Side-chain preferences of a nanobody against a MerR-type helix-turn-helix protein

A helical tryptophan, with a lysine beside it and a proline and phenylalanine in the loop beyond, is the most distinctive residue of the site considered here. The target is an HTH merR-type domain-containing protein from Bacteroidota, and the binder is a nanobody. All structures and binding outcomes are computational predictions, not measurements.

Target sequence: MTTEINNTIHLKAYSIGELAKMYDINWRTLKKWIEPFESEVGKRRGRFYTIIQVKVIFEKLGMPSID

Starting nanobody: QVQLVESGGGLVQAGGSLRLSCAASGFTSSRRIYWWYRQAPGKEREWVAAIDSGSGSTWYADSVKGRFTISRDNAKNTVYLQMNSLKPEDTAVYYCNVLEIRSRRRPKDYWGQGTQVTVSA

Modelled complex:
């Protein structure tokens, strides 16, 4: 506990549903937050974002809650 | 307590202009993303423009590029949407949505009440 965060968010592929849960919102809300940045994030393949796409999402929207 | 107040909507002829305002108060973070969304009758709400208040970066939907400009006045905590060359297709309720980006907590969004924009032929 030398950081401001007790839990670790792993940088990996996540589904839109998983990311929405991490942000404590529904997936339609998360989709709307991402829409302006879609060219920078890239299109989802099915329900999942790749590791690189997830990194961009975290950079744009900030890190999801760990608590 | 966070508050968002939209203003500036109204009735305008095609080809005309309007400027919408979103006055924000009660935020404690310095980084926020502001969106303007719109919703026409019978349609889903769609994003129109966005601005990152920290960096000043802007994004526009293809349907409004070159016609709409989003801007900020950080001293007034206000974001504007300048809408030029308006078309009947721009008729909608316009909403301000703000995402507060917080360093130790998940981001949180807030919505305004909406302001009606009507563009007559």
């Amino acid at each position: 506990m030398t950081t401001e965060i007790n839990n670790t968010i792993h940088l990996k592929a996540y589904s839109i549903g998983e990311l929405a849960k991490m942000y404590d919102i529904n997936w339609r809300t998360l989709k709307k937050w991402i829409e302006p940045f879609e060219s920078e994030v890239g299109k989802r393949r099915g329900r999942f974002y790749t590791i690189i796409q997830v990194k961009v999402i975290f950079e744009k929207l900030g890190m999801p809650s760990i608590d | 307590q966070v508050q968002l107040v939209e203003s500036g909507g109204g009735l305008v002829q095609a080809g005309g202009s309007l400027r919408l305002s979103c006055a924000a108060s009660g935020f404690t973070s310095s980084r926020r993303i502001y969106w303007w969304y719109r919703q026409a009758p019978g349609k889903e709400r769609e994003w129109v423009a966005a601005i990152d208040s920290g960096s000043g970066s802007t994004w526009y939907a293809d349907s409004v590029k070159g016609r709409f400009t989003i801007s900020r006045d950080n001293a007034k905590n206000t974001v504007y949407l300048q809408m030029n060359s308006l078309k009947p297709e721009d008729t909608a309720v316009y909403y301000c949505n703000v995402l507060e980006i917080r360093s130790r907590r998940r981001p949180k969004d807030y919505w305004g009440q909406g302001t009606q924009v009507t563009v007559s032929a």

Numbering runs sequentially along each chain and follows no antibody scheme. In the starting model, binder Trp35, Leu99 and Asp109 surround the target's Trp33, while binder Trp47, Ala50 and Trp59 meet its Pro36. The nanobody's CDR3 loop also reaches target Tyr23 and the C-terminal stretch from Leu61 to Ser65. Each step modifies the best design so far and is compared with it.

Step 1. R106F is predicted to be strongly deleterious. Arg106, in CDR3, forms a salt bridge with target Asp24, hydrogen-bonds to the backbone of Tyr23 and lies against Pro64 and Ser65. Phenylalanine can supply neither polar interaction, which may explain the loss, although the variant cannot be placed reliably on the target. The starting design is retained.

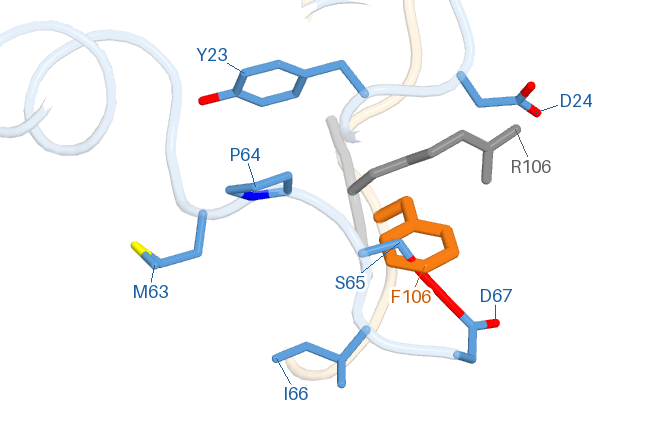
R106F, overlaid on the earlier pose, with the old side chain in gray, the new in orange and target residues including Tyr23, Asp24 and Pro64 in blue. Only one of the repeated predictions is pictured each time, with dashes for its possible hydrogen bonds; a bond that most other predictions lack is treated as absent in the text.

Step 2. W35Y+A50V gives a predicted gain and becomes the best design so far. In CDR1, Tyr35 keeps the tryptophan's contacts with target Trp33 and Pro36, gives up Phe37 and adds a hydrogen bond to the Trp33 backbone. In CDR2, Val50 reaches target Phe37 as well as Pro36. Binder Pro107 also gains target Trp33, while binder Trp59 and Leu99 leave Pro36 and Leu61, respectively. The replacements may be complementary, but their contributions cannot be separated.

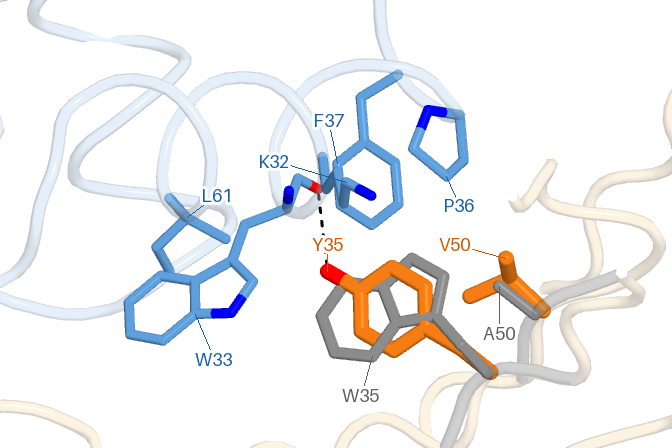
W35Y+A50V beside target Trp33, Pro36 and Phe37.

Step 3. For L99V+R106N the predicted effect is positive, and both replacements are carried forward. Val99 rests on target Trp33, as leucine did. Arg106, by now hydrogen-bonded to the backbone of target Met22, gives way to an asparagine that bonds to the backbones of Met22, Tyr23 and Ser65 and no longer touches Asp24. A short amide, both donor and acceptor, plausibly suits this exposed main chain, though the valine may share the credit.

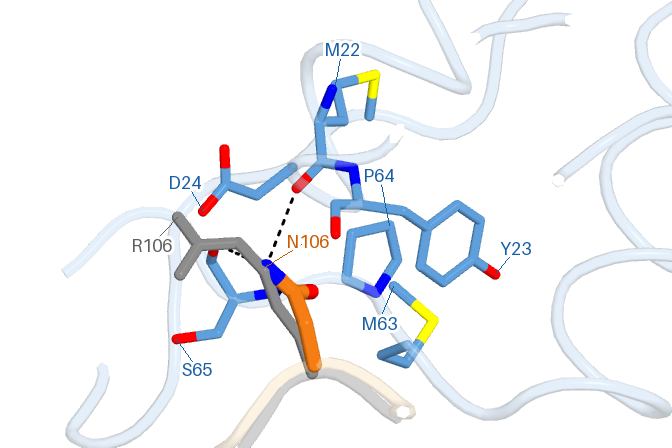
R106N among target Met22, Tyr23, Pro64 and Ser65.

Step 4. W59L+I101S is predicted to bind far worse. Binder Trp59 had covered target Phe37 and hydrogen-bonded to Glu40, while binder Ile101 lay against Leu61. Both replacements reduce nonpolar surface, and leucine lacks the indole's hydrogen-bond donor. No dependable arrangement of the complex emerges, so the new contacts are unknown.

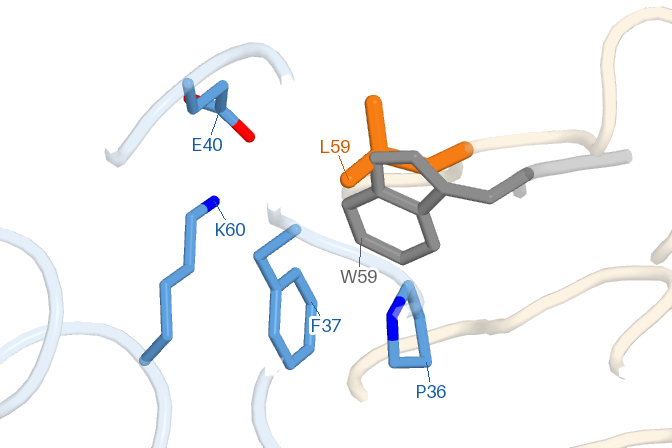
W59L near target Pro36, Phe37 and Glu40.

Step 5. P107V brings a large predicted loss. The CDR3 proline sits against the aromatic rings of target Tyr23 and Trp33. Valine is similarly small and nonpolar, so the ring's shape or its restraint of the loop may be what matters. The variant's position on the target is too uncertain to confirm this.

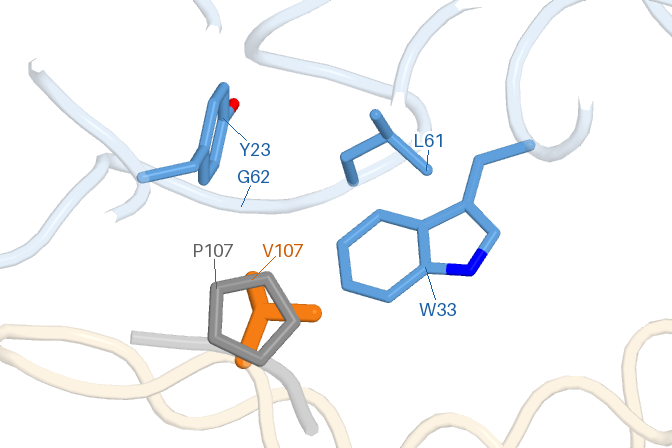
P107V with target Tyr23, Trp33 and Leu61.

Step 6. D109E is predicted to be beneficial and joins the best design so far. Asp109, in CDR3, simply leaned on target Trp33. Glutamate preserves that contact, adds a hydrogen bond to Trp33 and forms a salt bridge with target Lys32. Since the charge is unchanged, the gain probably comes from the extra methylene, which brings the carboxylate within reach of these partners.

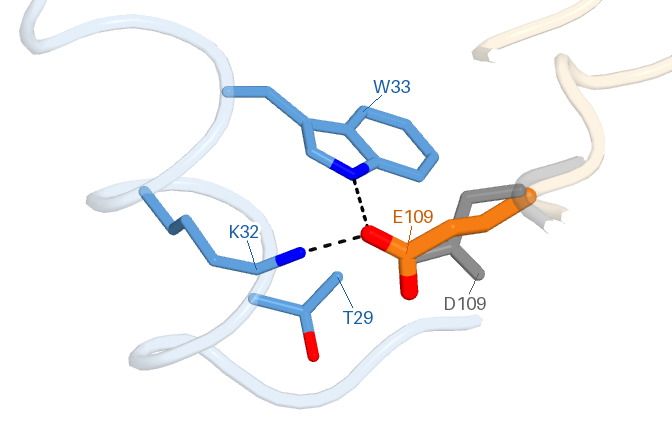
D109E beside target Thr29, Lys32 and Trp33.

Step 7. With Y35W+R104F, the predicted effect is strongly negative. Restoring tryptophan at binder position 35 removes the hydrogen bond to the target's Trp33 backbone, and binder Val50 loses Phe37. Position 104, in CDR3, only grazes target Ser65 with either side chain. The contacts point to the missing tyrosine hydroxyl, consistent with step 2, but a cost from R104F cannot be excluded.

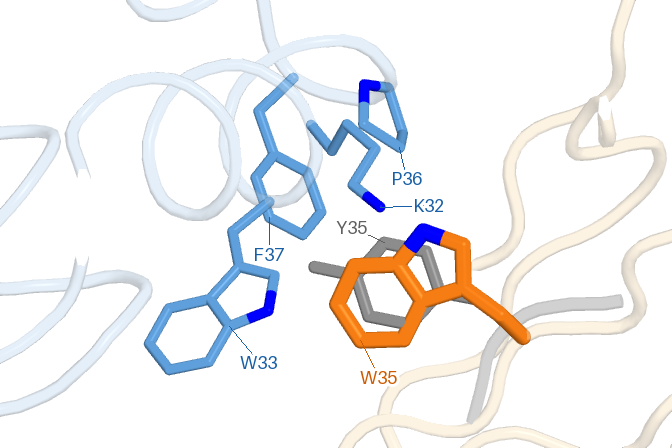
Y35W with target Lys32, Trp33, Pro36 and Phe37.

Step 8. N97W+V99P is predicted to be highly deleterious. At the base of CDR3, Asn97 had no stable partner, whereas Trp97 reaches target Trp33; Pro99 keeps Trp33 and adds Leu61. The nanobody shifts, gaining a salt bridge from its Asp52 to target Lys60 but losing the bonds from its Arg31 to the Glu59 and Lys60 backbones. The new contacts apparently fail to compensate for disturbing the earlier fit.

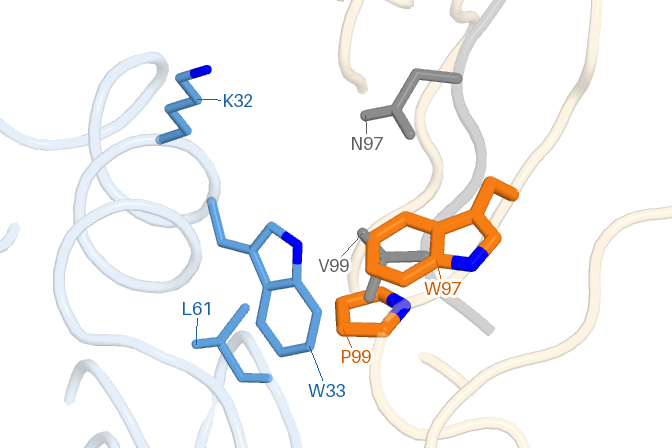
N97W+V99P near target Lys32, Trp33 and Leu61.

Step 9. V50I produces a large predicted loss. Binder Val50 touches both Pro36 and Phe37 of the target, but isoleucine retains only Pro36. The side chains differ by a single carbon, which suggests that the space against this loop is closely limited in size or shape.

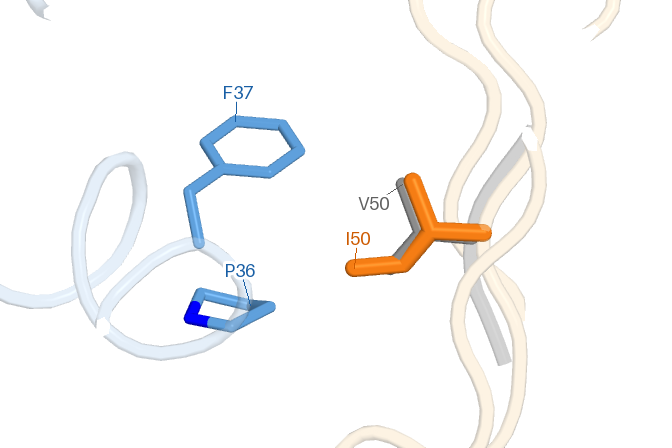
V50I beside target Pro36 and Phe37.

Step 10. The I101K+N106F variant is predicted to bind much worse. Lys101 maintains contact with target Leu61 and bonds to the Lys60 backbone, while binder Arg31 loses its own backbone bonds there. Phe106 lies across target Met22, Tyr23, Asp24 and Pro64 without any of asparagine's hydrogen bonds. Either change could be responsible, though step 1 also argues against phenylalanine at 106.

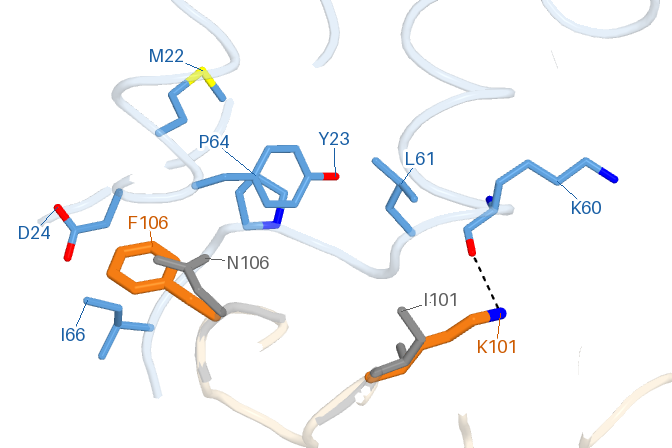
I101K+N106F with target Met22, Tyr23, Lys60 and Leu61.

Step 11. W59T has a negative predicted effect. The CDR2 tryptophan spanned target Phe37 and Glu40 and hydrogen-bonded to the latter, whereas threonine merely brushes Pro36. Framework Trp47 also loses target Glu35. A salt bridge appears between binder Asp52 and target Lys60, but seems an insufficient substitute for the broad indole.

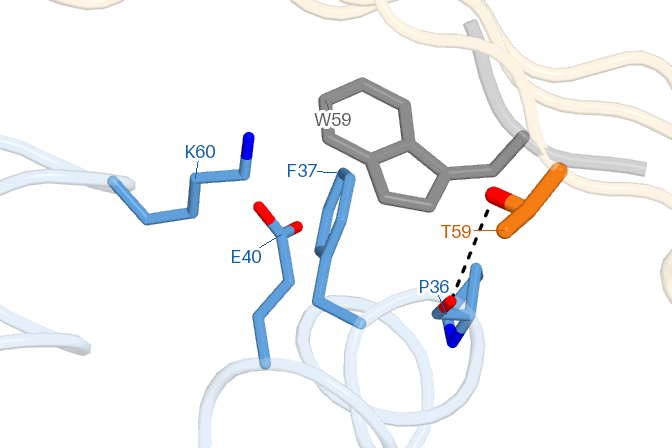
W59T near target Pro36, Phe37, Glu40 and Lys60.

Step 12. R31N+N97W is predicted to be deleterious. Arg31, in CDR1, hydrogen-bonds to the backbones of target Glu59 and Lys60, while the shorter asparagine finds no lasting contact. Trp97 adds packing against target Lys32 where there was none. Lost reach at position 31 is a reasonable explanation, but Trp97 is never tested alone and may contribute.

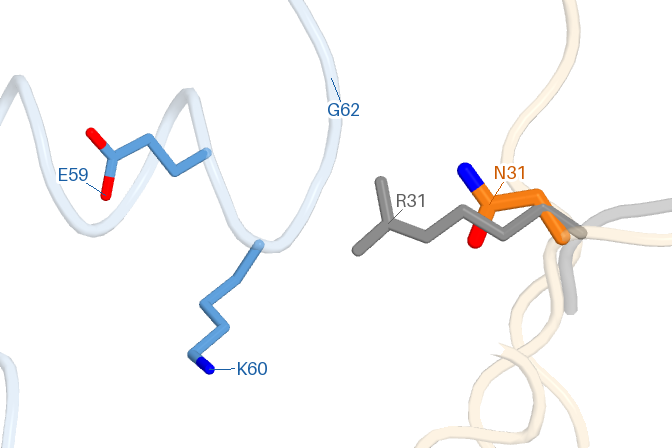
R31N beside target Glu59, Lys60 and Gly62.

Step 13. For I33D, the predicted loss is large. The nanobody's Ile33, in CDR1, lies against target Phe37; aspartate makes only glancing contact with Phe37, Lys60 and Leu61. Other interactions lapse too, including the bond from binder Trp59 to target Glu40. A carboxylate is probably costly to bury beside this hydrophobic patch, even with a lysine nearby.

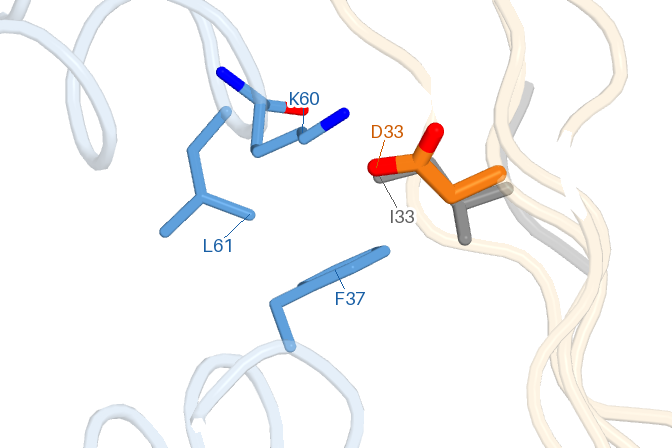
I33D among target Phe37, Lys60 and Leu61.

Step 14. I101Q+R105F is predicted to bind far worse. Gln101 stays on target Leu61 and bonds to the Lys60 backbone, while binder Arg31 loses its bond to that residue. Position 105, in CDR3, remains marginal to target Met63 and Ser65. The parallel with step 10 suggests that long polar side chains at 101 compete with Arg31, although neither step isolates the effect.

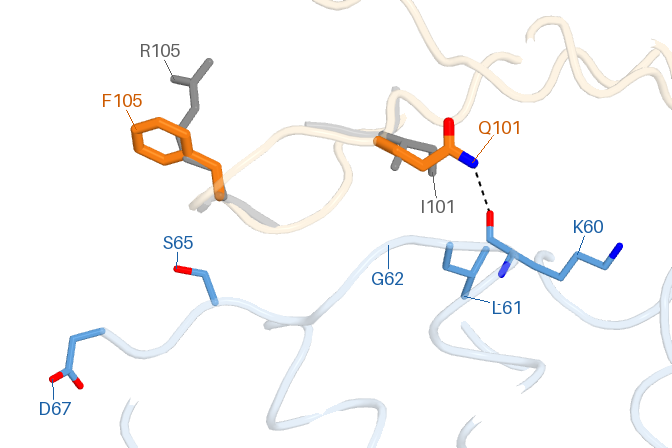
I101Q+R105F with target Lys60, Leu61 and Ser65.

Step 15. R31Y results in a predicted loss. Tyrosine preserves the hydrogen bond to the backbone of target Lys60 but not that to Glu59. These residues lie at the end of a helix, where free carbonyls are likely to favor arginine's positively charged, branched head over a lone hydroxyl.

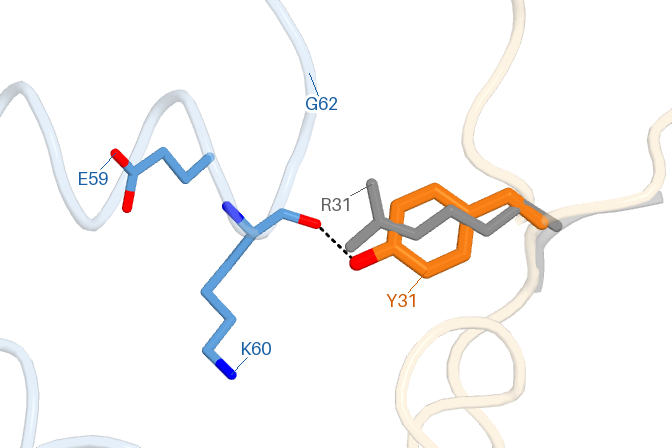
R31Y beside target Glu59, Lys60 and Gly62.

Step 16. R31W+Y35L has a strongly negative predicted effect. Neither new CDR1 residue holds a consistent contact, and the nanobody moves on the target. The backbone bonds to target Glu59, Lys60 and Trp33 disappear, along with the tyrosine's packing on Trp33 and Pro36. Removing both anchors together plausibly accounts for the movement.

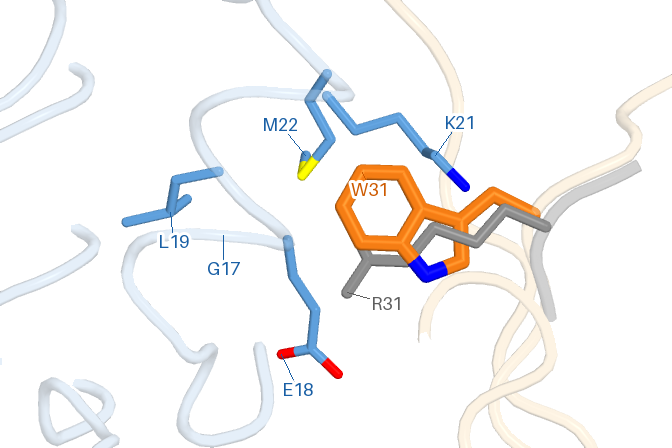
R31W, with the earlier binder overlaid on the new pose, near target Glu18, Lys21 and Met22.

Step 17. V99L+N106P is predicted to be severely deleterious. Leu99 contacts target Trp33 just as valine does. Pro106 retains only packing against target Tyr23, giving up the backbone hydrogen bonds and the contacts with Pro64 and Ser65. Proline, which cannot donate a hydrogen bond, is the likelier cause, though the leucine is not cleared.

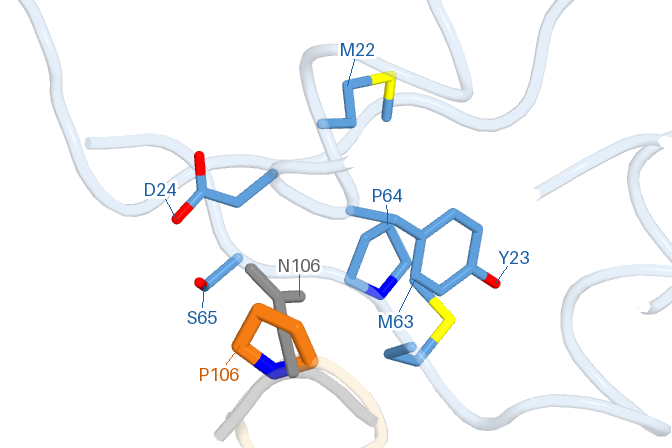
N106P among target Met22, Tyr23, Pro64 and Ser65.

Step 18. N106E incurs a large predicted loss. Glutamate touches target Tyr23, Asp24 and Ser65 but reproduces none of asparagine's hydrogen bonds. Its carboxylate cannot donate to backbone carbonyls and sits close to that of Asp24, so repulsion probably compounds the lost bonding.

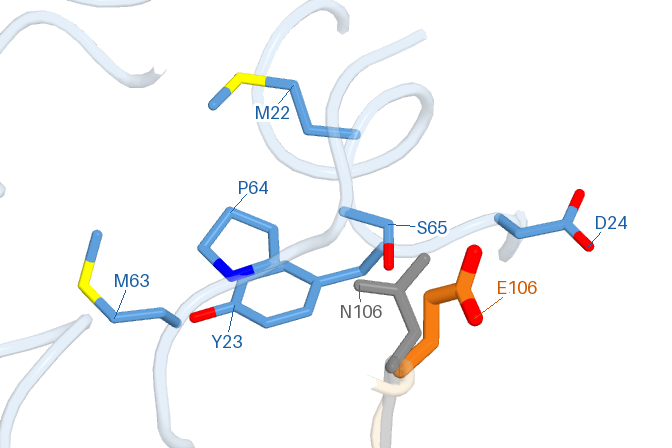
N106E with target Tyr23, Asp24 and Ser65.

Step 19. W59N+N106T is predicted to bind much worse. Asn59 exchanges the tryptophan's contacts with target Phe37 and Glu40 for a bond to the Pro36 backbone. Thr106 still bonds to the backbone of target Tyr23 but loses Met22, Pro64 and Ser65. Both changes may contribute, since each position has proved sensitive to replacement on its own.

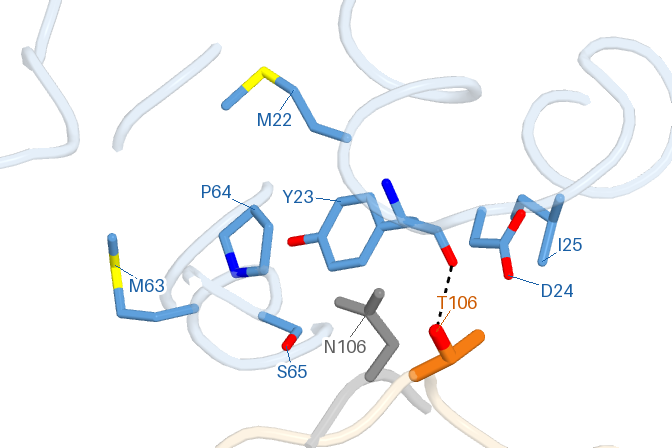
N106T near target Met22, Tyr23, Pro64 and Ser65.

The best design overall is that of step 6, which carries W35Y+A50V+L99V+R106N+D109E. It is predicted to bind far better than the starting nanobody, and its interface is modelled with confidence.

Final nanobody: QVQLVESGGGLVQAGGSLRLSCAASGFTSSRRIYYWYRQAPGKEREWVAVIDSGSGSTWYADSVKGRFTISRDNAKNTVYLQMNSLKPEDTAVYYCNVVEIRSRRNPKEYWGQGTQVTVSA

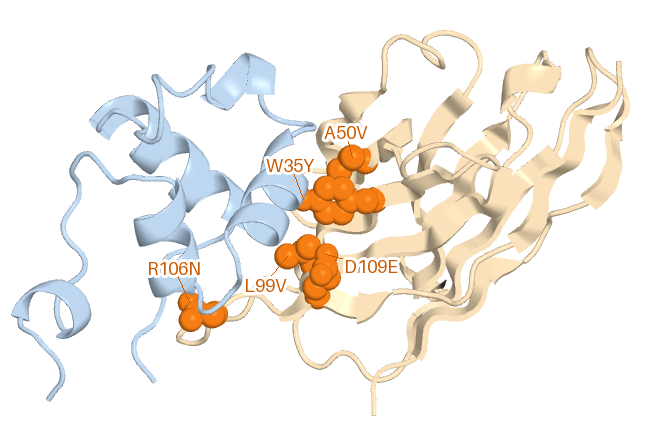
The final complex, with the target in pale blue, the binder in pale orange and the side chains that differ from the start as orange spheres.

The predictions favor a binder that surrounds target Trp33 with both packing and hydrogen bonds: tyrosine at 35 for its backbone, a compact valine at 99, proline at 107, and glutamate at 109, long enough to engage Lys32 as well. Against target Pro36 and Phe37, they favor closely fitted nonpolar side chains, namely isoleucine at 33, valine at 50 and tryptophan at 59, which also bonds to Glu40. Binder Ile101 covers target Leu61, and the untested framework residues Tyr37 and Trp47 complete the surface. Where the target exposes its backbone, the preferred partners are hydrogen-bond donors of suitable length, arginine at 31 and asparagine at 106. Of the retained replacements, only D109E is introduced alone, so its benefit is the most clearly assigned.

The predictions disfavor acidic residues at binder positions 33 and 106, side chains at 106 that cannot donate hydrogen bonds, extra bulk beyond valine at 50, smaller residues at 59 and loss of the proline at 107. Less certainly, they also disfavor polar residues at 101 and tryptophan at 97. A new contact is best weighed against whatever it displaces, especially the existing bonds to the target's backbone.